Substitutions in a minibinder against a Homologous-pairing protein 2 target

The target is the Homologous-pairing protein 2 winged helix domain-containing protein from Agaricomycetes.

Target sequence: MSTKPKQEAKVAVLKGQEAEDKVLEYVKKMNRPYGAVDVAANLKGAVPKTATQKILVALAEKGELTQKVYGKTTFFVYNQEKIDSLPPDKIADLKSELAKIEGENKALAAEVKSHSSELAKIKATPTDEEIDRQIADVQKAVW

Starting binder sequence: SEGFLRELERLVRRLKRAIPELRDVSDQDIEDVILTRHIQKGIEDEEMLRLLRAIARSRDPRRAFLRIAEIFVEDYPNAGDGFEEVLRKLRGQ

Predicted starting complex, target first:
């Protein structure tokens, strides 16, 4: 009895706190963004899709997860601020680095534009062989 | 917005073309690195896309992405192998 039901119970539907704990444990363990459909699928029916969605939202409201809506899709990720080795806030450093990269890119774009303009001038200049061919063609047309 | 995910997919493919070290890393693993930080840090959609475009246009996209990834990166106990793989590839390991 206990052996057979225990094996089959690995796919049994969880409810209440057990379902919430299972969802949180999975998202925390994997530590990557998930939509509710994917969480429900990876739990293999242990928590139904509609319950999984409600649980994810509730966990996000409690601060265990962070959620973000992207149009019709909502992603949930384990709250990174709860990880012991959380680095200092880097938002200001990120904005500074973005400005720096953009400045470097503007300088690079100016270099490319300058080289492209010079290349266009070179391509517009006939080669010595092209000039010689044009001269020969004119000479044949007279004779 | 829904346009963000579509543009993210496009920019990830562009980054992979610009960074040969990431060629064998799945698109999803790269997207997960970016999404984890976008979701958690509250970075505006357009600022994130602007950053990814700037990286892709830089003189050395691998190094630029590594600088940004290291600003974003936290040690993740039990983190998925994909995140570690992205960092390892960007570091030339």
């Amino acid at each position: 009895m206990s052996t057979k039901p225990k094996q089959e119970a690995k796919v049994a539907v969880l409810k209440g706190q057990e379902a919430e704990d299972k969802v949180l444990e999975y998202v925390k363990k994997m530590n990557r963004p998930y939509g509710a459909v994917d969480v429900a699928a990876n739990l293999k029916g242990a928590v139904p899709k509609t319950a999984t969605q409600k649980i994810l939202v509730a966990l996000a409201e409690k601060g265990e997860l962070t959620q973000k809506v992207y149009g019709k899709t909502t992603f949930f990720v384990y709250n990174q601020e709860k990880i012991d080795s959380l680095p200092p806030d880097k938002i200001a450093d990120l904005k500074s680095e973005l400005a720096k990269i953009e400045g470097e890119n503007k300088a690079l774009a100016a270099e490319v534009k300058s080289h492209s303009s010079e290349l266009a001038k070179i391509k517009a200049t006939p080669t010595d062989e092209e000039i010689d061919r044009q001269i020969a063609d004119v000479q044949k047309a007279v004779w | 917005s829904e346009g963000f995910l579509r543009e993210l997919e496009r920019l990830v493919r562009r980054l992979k073309r610009a960074i040969p070290e990431l060629r064998d890393v799945s698109d999803q693993d790269i997207e997960d690195v970016i999404l984890t930080r976008h979701i958690q840090k509250g970075i505006e959609d357009e600022e994130m896309l602007r950053l990814l475009r700037a990286i892709a246009r830089s003189r050395d996209p691998r190094r630029a992405f590594l600088r940004i990834a290291e600003i974003f990166v936290e040690d993740y106990p039990n983190a998925g192998d994909g995140f570690e793989e992205v960092l390892r590839k960007l570091r030339g390991q």

All structures and effects on binding described here are computed, not measured.

The substitution E74I, in helix 4 of the binder, is computed to be neutral. E74 has no persistent contact with the target, whereas I74 rests against target L98. The pose shifts, however, and the binder loses the packing of I39 with target F75 and of R50 with target L98, along with a backbone hydrogen bond from A54 to target N105. These losses may offset the new hydrophobic contact. The starting design remains the parent sequence.

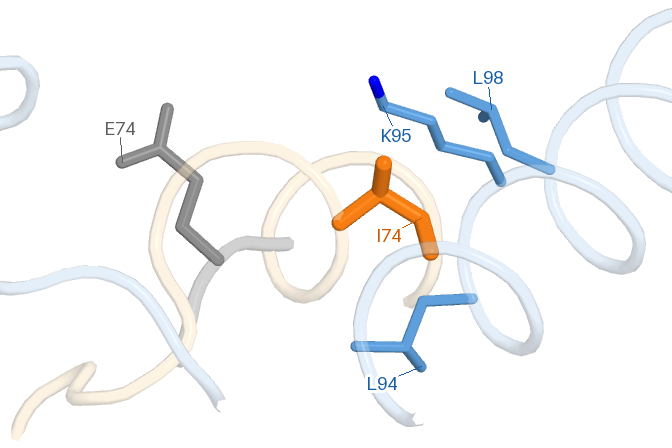
E74I near target L94, K95 and L98, with the old binder laid onto the new pose (old side chain gray, new orange, target residues blue). Only one of the repeated predictions is pictured each time, with dashes for its possible hydrogen bonds; a bond that most other predictions lack is treated as absent in the text.

Together, I71F and F72W in helix 4 leave predicted binding about the same. Binder I71 lies against target K90, D93, L94 and E97, but F71 retains only L94, and W72 loses the contact F72 makes with that leucine. Binder P77 gains a contact with target D84. The larger rings bring no net benefit, and neither is kept.

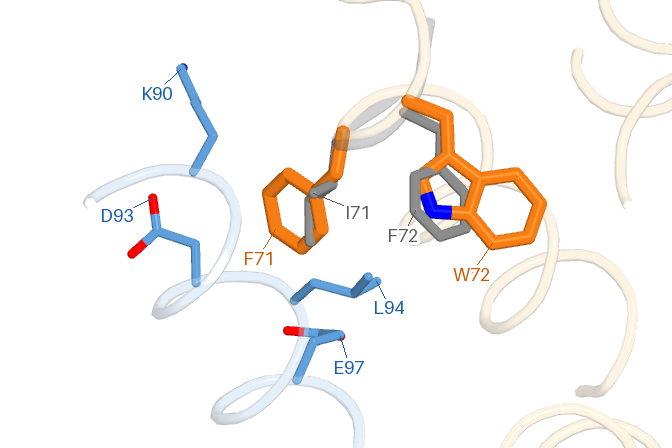
I71F and F72W beside target K90, D93, L94 and E97.

P77S, in the loop after helix 4, has no appreciable computed effect and is not adopted. The proline only grazes target I83 and the serine finds no lasting partner, suggesting that this side chain contributes little here.

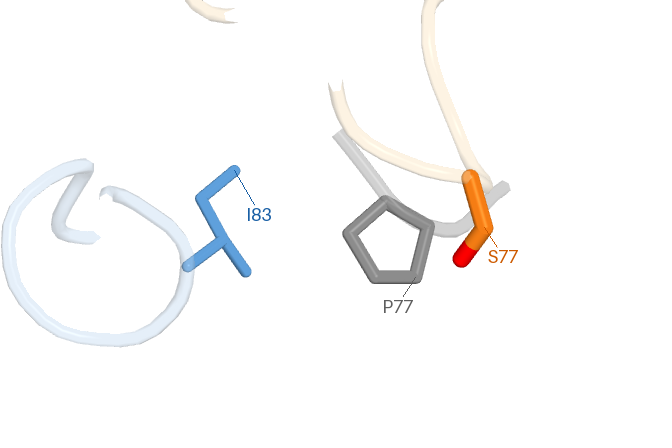
P77S shown with target I83.

The helix 2 variant D32N is an equivalent predicted binder to the parent sequence. Asparagine preserves the packing against target R32 and P33 but, being uncharged, gives up the salt bridge to R32. Shape therefore seems to matter more than charge at this position. D32 stays.

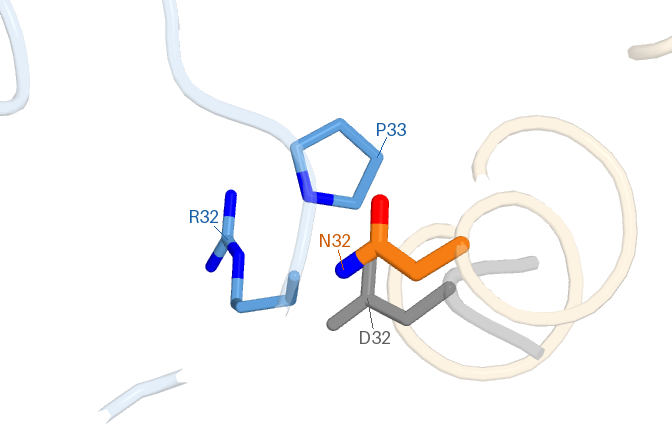
D32N next to target R32 and P33.

Combining K41M in helix 2 with R59P in the loop after helix 3 gives a better predicted binder. M41 keeps the lysine's contact with target I91 and adds target K90, beside which an uncharged chain may be more comfortable than another positive charge. P59 still meets target L108 but forfeits the arginine's salt bridge to target E111. The gain cannot be assigned to either substitution alone, and both enter the parent sequence.

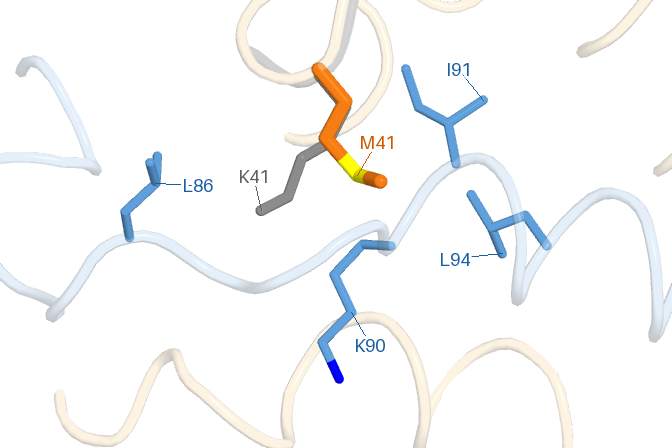
K41M among target L86, K90, I91 and L94.

A54M, in helix 3, is computed to be unfavorable. The backbone hydrogen bond to target N105 persists, and the longer side chain reaches target E102. Meanwhile, binder M41, I43 and R50 lose contact with target K90, L94 and L98, respectively, so the added bulk may disturb how the binder sits along the target helix. A54 is retained.

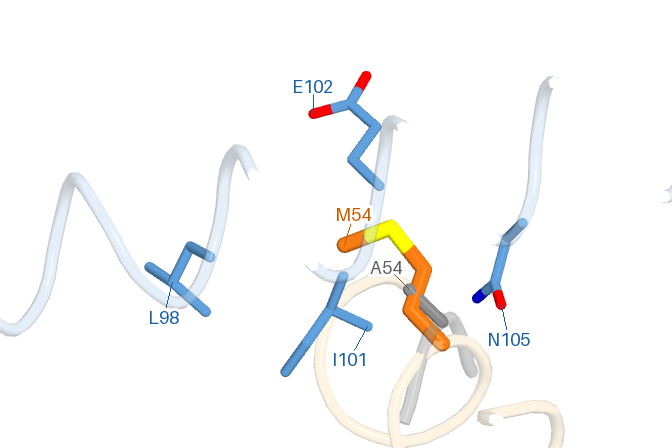
A54M facing target L98, I101, E102 and N105.

I71R, in helix 4, yields a poorer predicted binder and is set aside. The isoleucine contacts target D93, L94 and E97 and forms a backbone hydrogen bond to target K90. Arginine engages only E97, with which it forms a salt bridge, and neighboring binder F72 loses target L94. The ion pair apparently does not repay the lost hydrophobic packing.

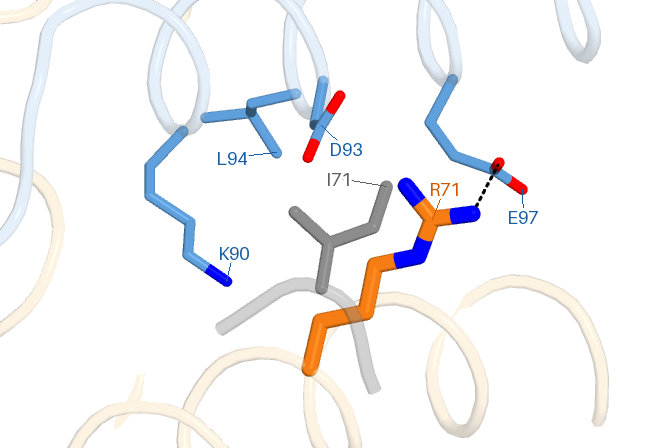
I71R with target K90, D93, L94 and E97.

D75A, at the end of helix 4, is computed to be favorable and joins the parent sequence. The aspartate touches target P87 and K90 and forms a salt bridge to the lysine, while alanine keeps only the packing with K90. In the following loop, binder P77 now rests against target D84 and binder N78 hydrogen-bonds to it. The benefit may come from a small residue letting this loop settle against the target.

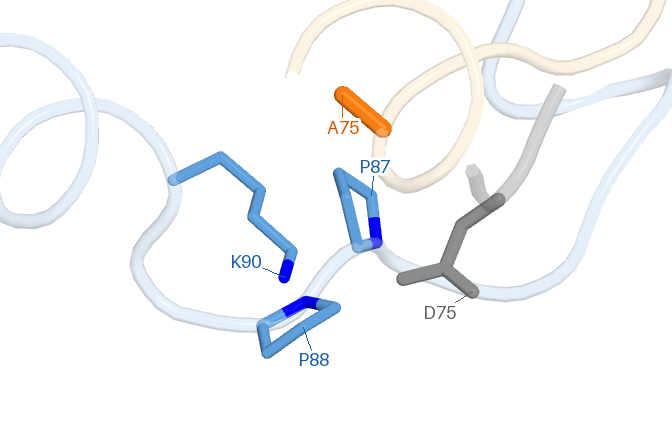
D75A near target P87, P88 and K90.

At the same position, A75K makes a poorer predicted binder. The lysine contacts target P87 in place of K90, and the hydrogen bond from binder N78 to target D84 disappears. Repulsion from target K90 may contribute, but aspartate also fares worse than alanine, so a preference for a small, uncharged side chain fits both results better. A75 stays.

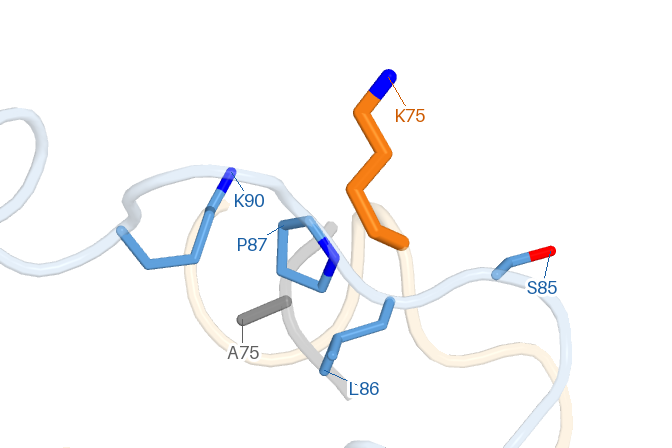
A75K near target S85, L86, P87 and K90, with the old binder laid onto the new pose.

The helix 2 substitution H38F is computed to be unfavorable and is not kept. Histidine sits against target K68 and Y70 and hydrogen-bonds to the tyrosine. Phenylalanine cannot form that bond and holds neither contact, and binder D32 also loses its grip on target R32. The polar ring probably helps to position helix 2 on the target's strands.

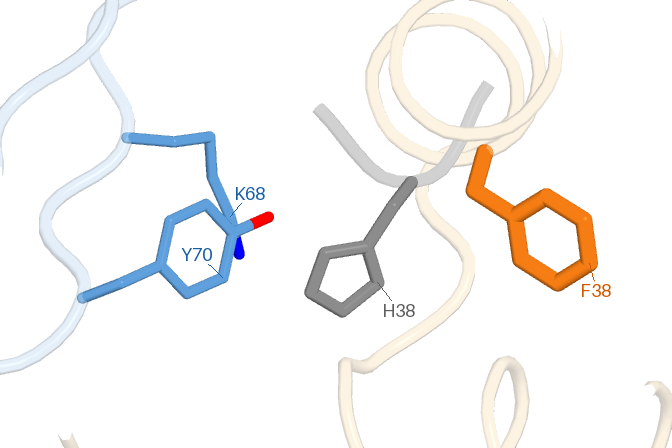
H38F beside target K68 and Y70.

With R50Q in helix 3, the design becomes a better predicted binder. The arginine contacts target L98 and forms a salt bridge with target E102, whereas glutamine only brushes target E102 and K106, so the local contacts do not explain the gain. Elsewhere, binder M41 leaves target K90, I91 and L94 for K95 and L98, with a backbone hydrogen bond to K95, which suggests a different seating along the target helix. Q50 is carried forward.

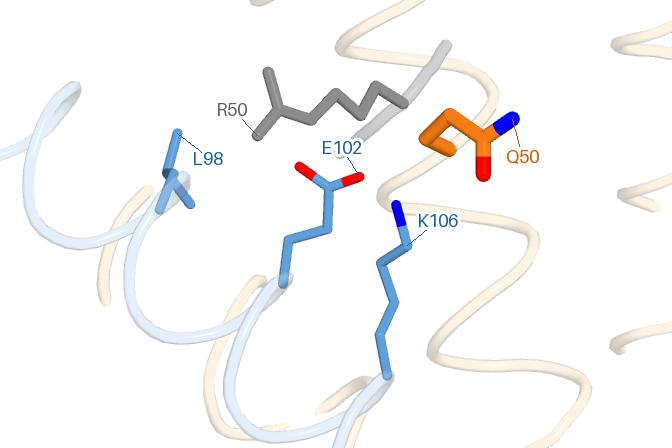
R50Q facing target L98, E102 and K106.

I71A, in helix 4, is computed to be strongly unfavorable. In this parent sequence the isoleucine lies against target L94, E97 and L98, while alanine only just reaches target L98 and I101. Binder M41 also loses its hold on target K95. Given that arginine is unfavorable here and phenylalanine is tolerated alongside F72W, the position appears to need a sizeable hydrophobic side chain. I71 is retained.

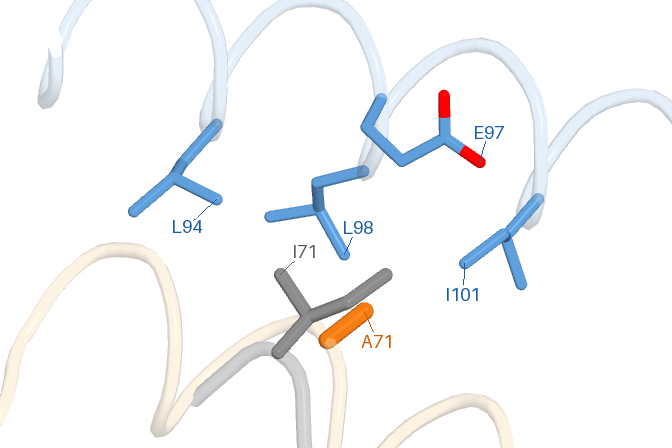
I71A among target L94, E97, L98 and I101.

Predicted binding is essentially unchanged by G80S, in the loop after helix 4. The glycine's main-chain hydrogen bond with target N31 gives way to glancing contact with target M30 and N31. New interactions elsewhere, including a hydrogen bond from binder S58 to target N105, may compensate. The parent sequence keeps G80.

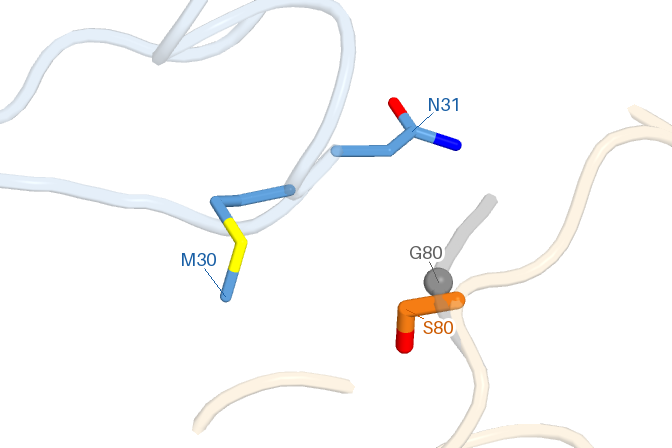
G80S next to target M30 and N31.

A79V, in the same loop, is computed to be favorable and becomes part of the parent sequence. Alanine lightly touches target N31 and Q80, and valine only N31, so direct contact does not account for the result. The effect may be indirect: binder T36, L51 and A54 gain packing with target P33, L98 and E102, respectively, although other contacts are lost, including the hydrogen bond from binder Q40 to the backbone of target Q80.

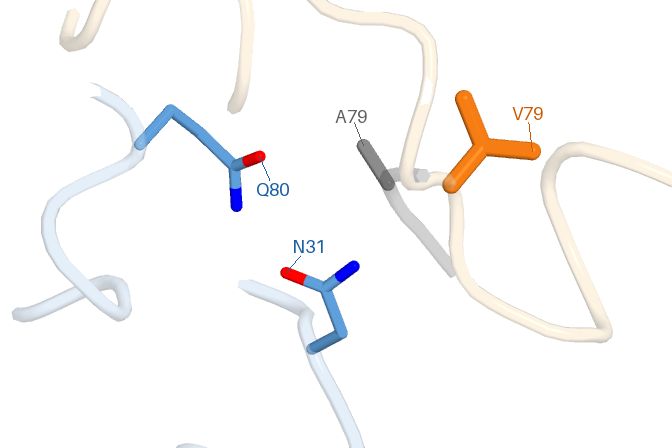
A79V shown with target N31 and Q80.

The helix 2 variant I39L is a much poorer predicted binder. Isoleucine fits against target T66, K68, Y70 and V77 on the strand surface. Leucine keeps K68 and V77 and picks up target P33, but loses T66 and Y70. Because the two side chains are the same size, the penalty probably reflects shape, with the β-branched isoleucine suiting this surface better. I39 stays.

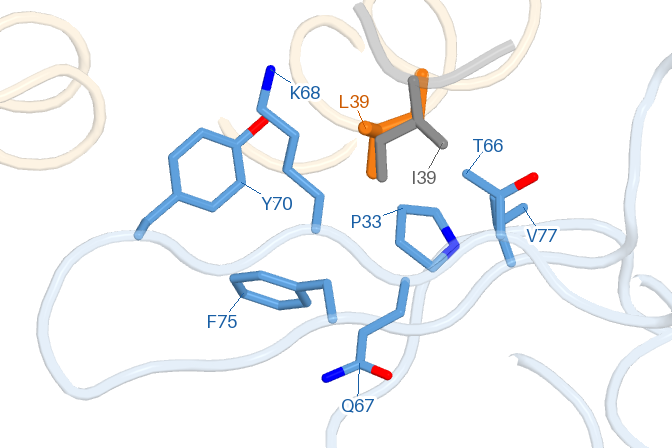
I39L with target P33, T66, Q67, K68, Y70, F75 and V77.

The reversion Q50R, in helix 3, is computed to be neutral, and Q50 remains. A salt bridge to target E102 replaces the glutamine's marginal contacts, and binder P59 gains target A109. The earlier advantage of glutamine thus seems to depend on the surrounding sequence or pose, and in neither comparison does the salt bridge bring a predicted gain.

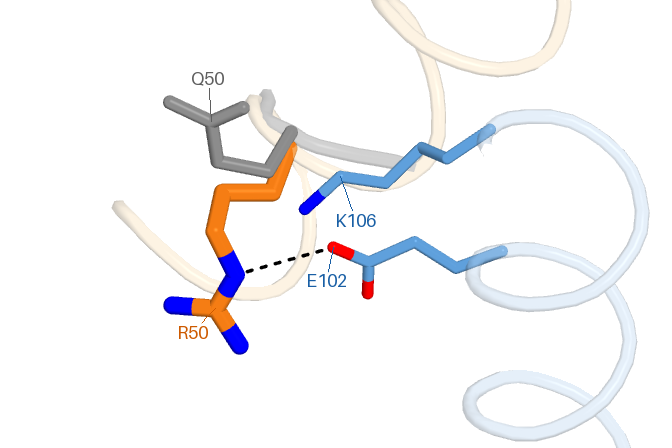
Q50R facing target E102 and K106.

L51I in helix 3, paired with S58F in the following loop, is computed to be strongly unfavorable. I51 keeps the leucine's contact with target E102 but loses target L98. F58 lies against target N105 and L108 without the serine's hydrogen bond to N105, and binder P59 loses L108. Either the altered branching or the bulky ring could be responsible, and neither substitution is adopted.

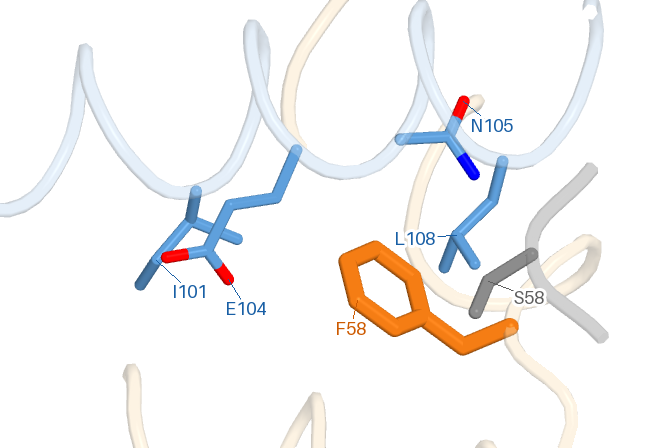
S58F beside target I101, E104, N105 and L108.

The best design overall carries K41M, R50Q, R59P, D75A and A79V. It is a much better predicted binder than the starting design, and its interface is modelled with confidence.

Final binder sequence: SEGFLRELERLVRRLKRAIPELRDVSDQDIEDVILTRHIQMGIEDEEMLQLLRAIARSPDPRRAFLRIAEIFVEAYPNVGDGFEEVLRKLRGQ

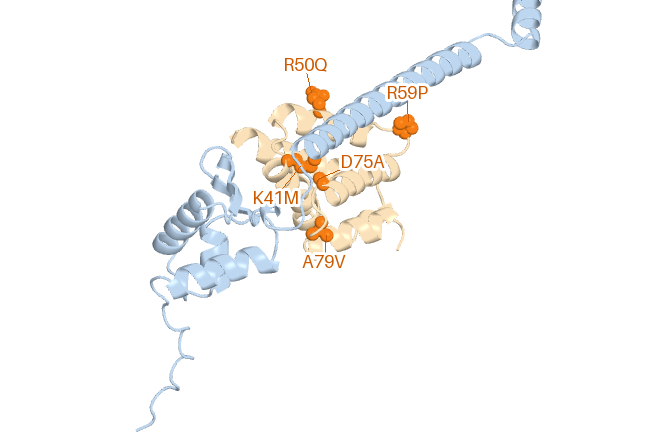
The whole final complex, with the target pale blue, the binder pale orange and the side chains that differ from the start as orange spheres.

The predictions favor a binder that holds both the target's strand surface around K68, Y70 and V77 and its helix from I91 to V112. On the strands, they favor isoleucine at binder position 39 and a hydrogen-bonding histidine at 38, supported by binder F4, L5 and L35 around target Y70. On the helix, they favor a sizeable hydrophobic residue at binder position 71 against target L94 and L98, with binder L51, I68 and F72 also gathered around L98. Alanine is the preferred residue of those tried at binder positions 54 and 75, and valine is preferred at 79. M41 and P59 are favored as a pair, while the advantage of Q50 depends on context.

The predictions argue against shrinking or charging binder position 71, placing leucine at 39 or phenylalanine at 38, enlarging 54 to methionine, putting a charge at 75, and combining L51I with S58F. Salt bridges from binder positions 32, 50, 71 and 75 bring no computed advantage, so this target appears to reward closely fitting side chains more than added charge pairs.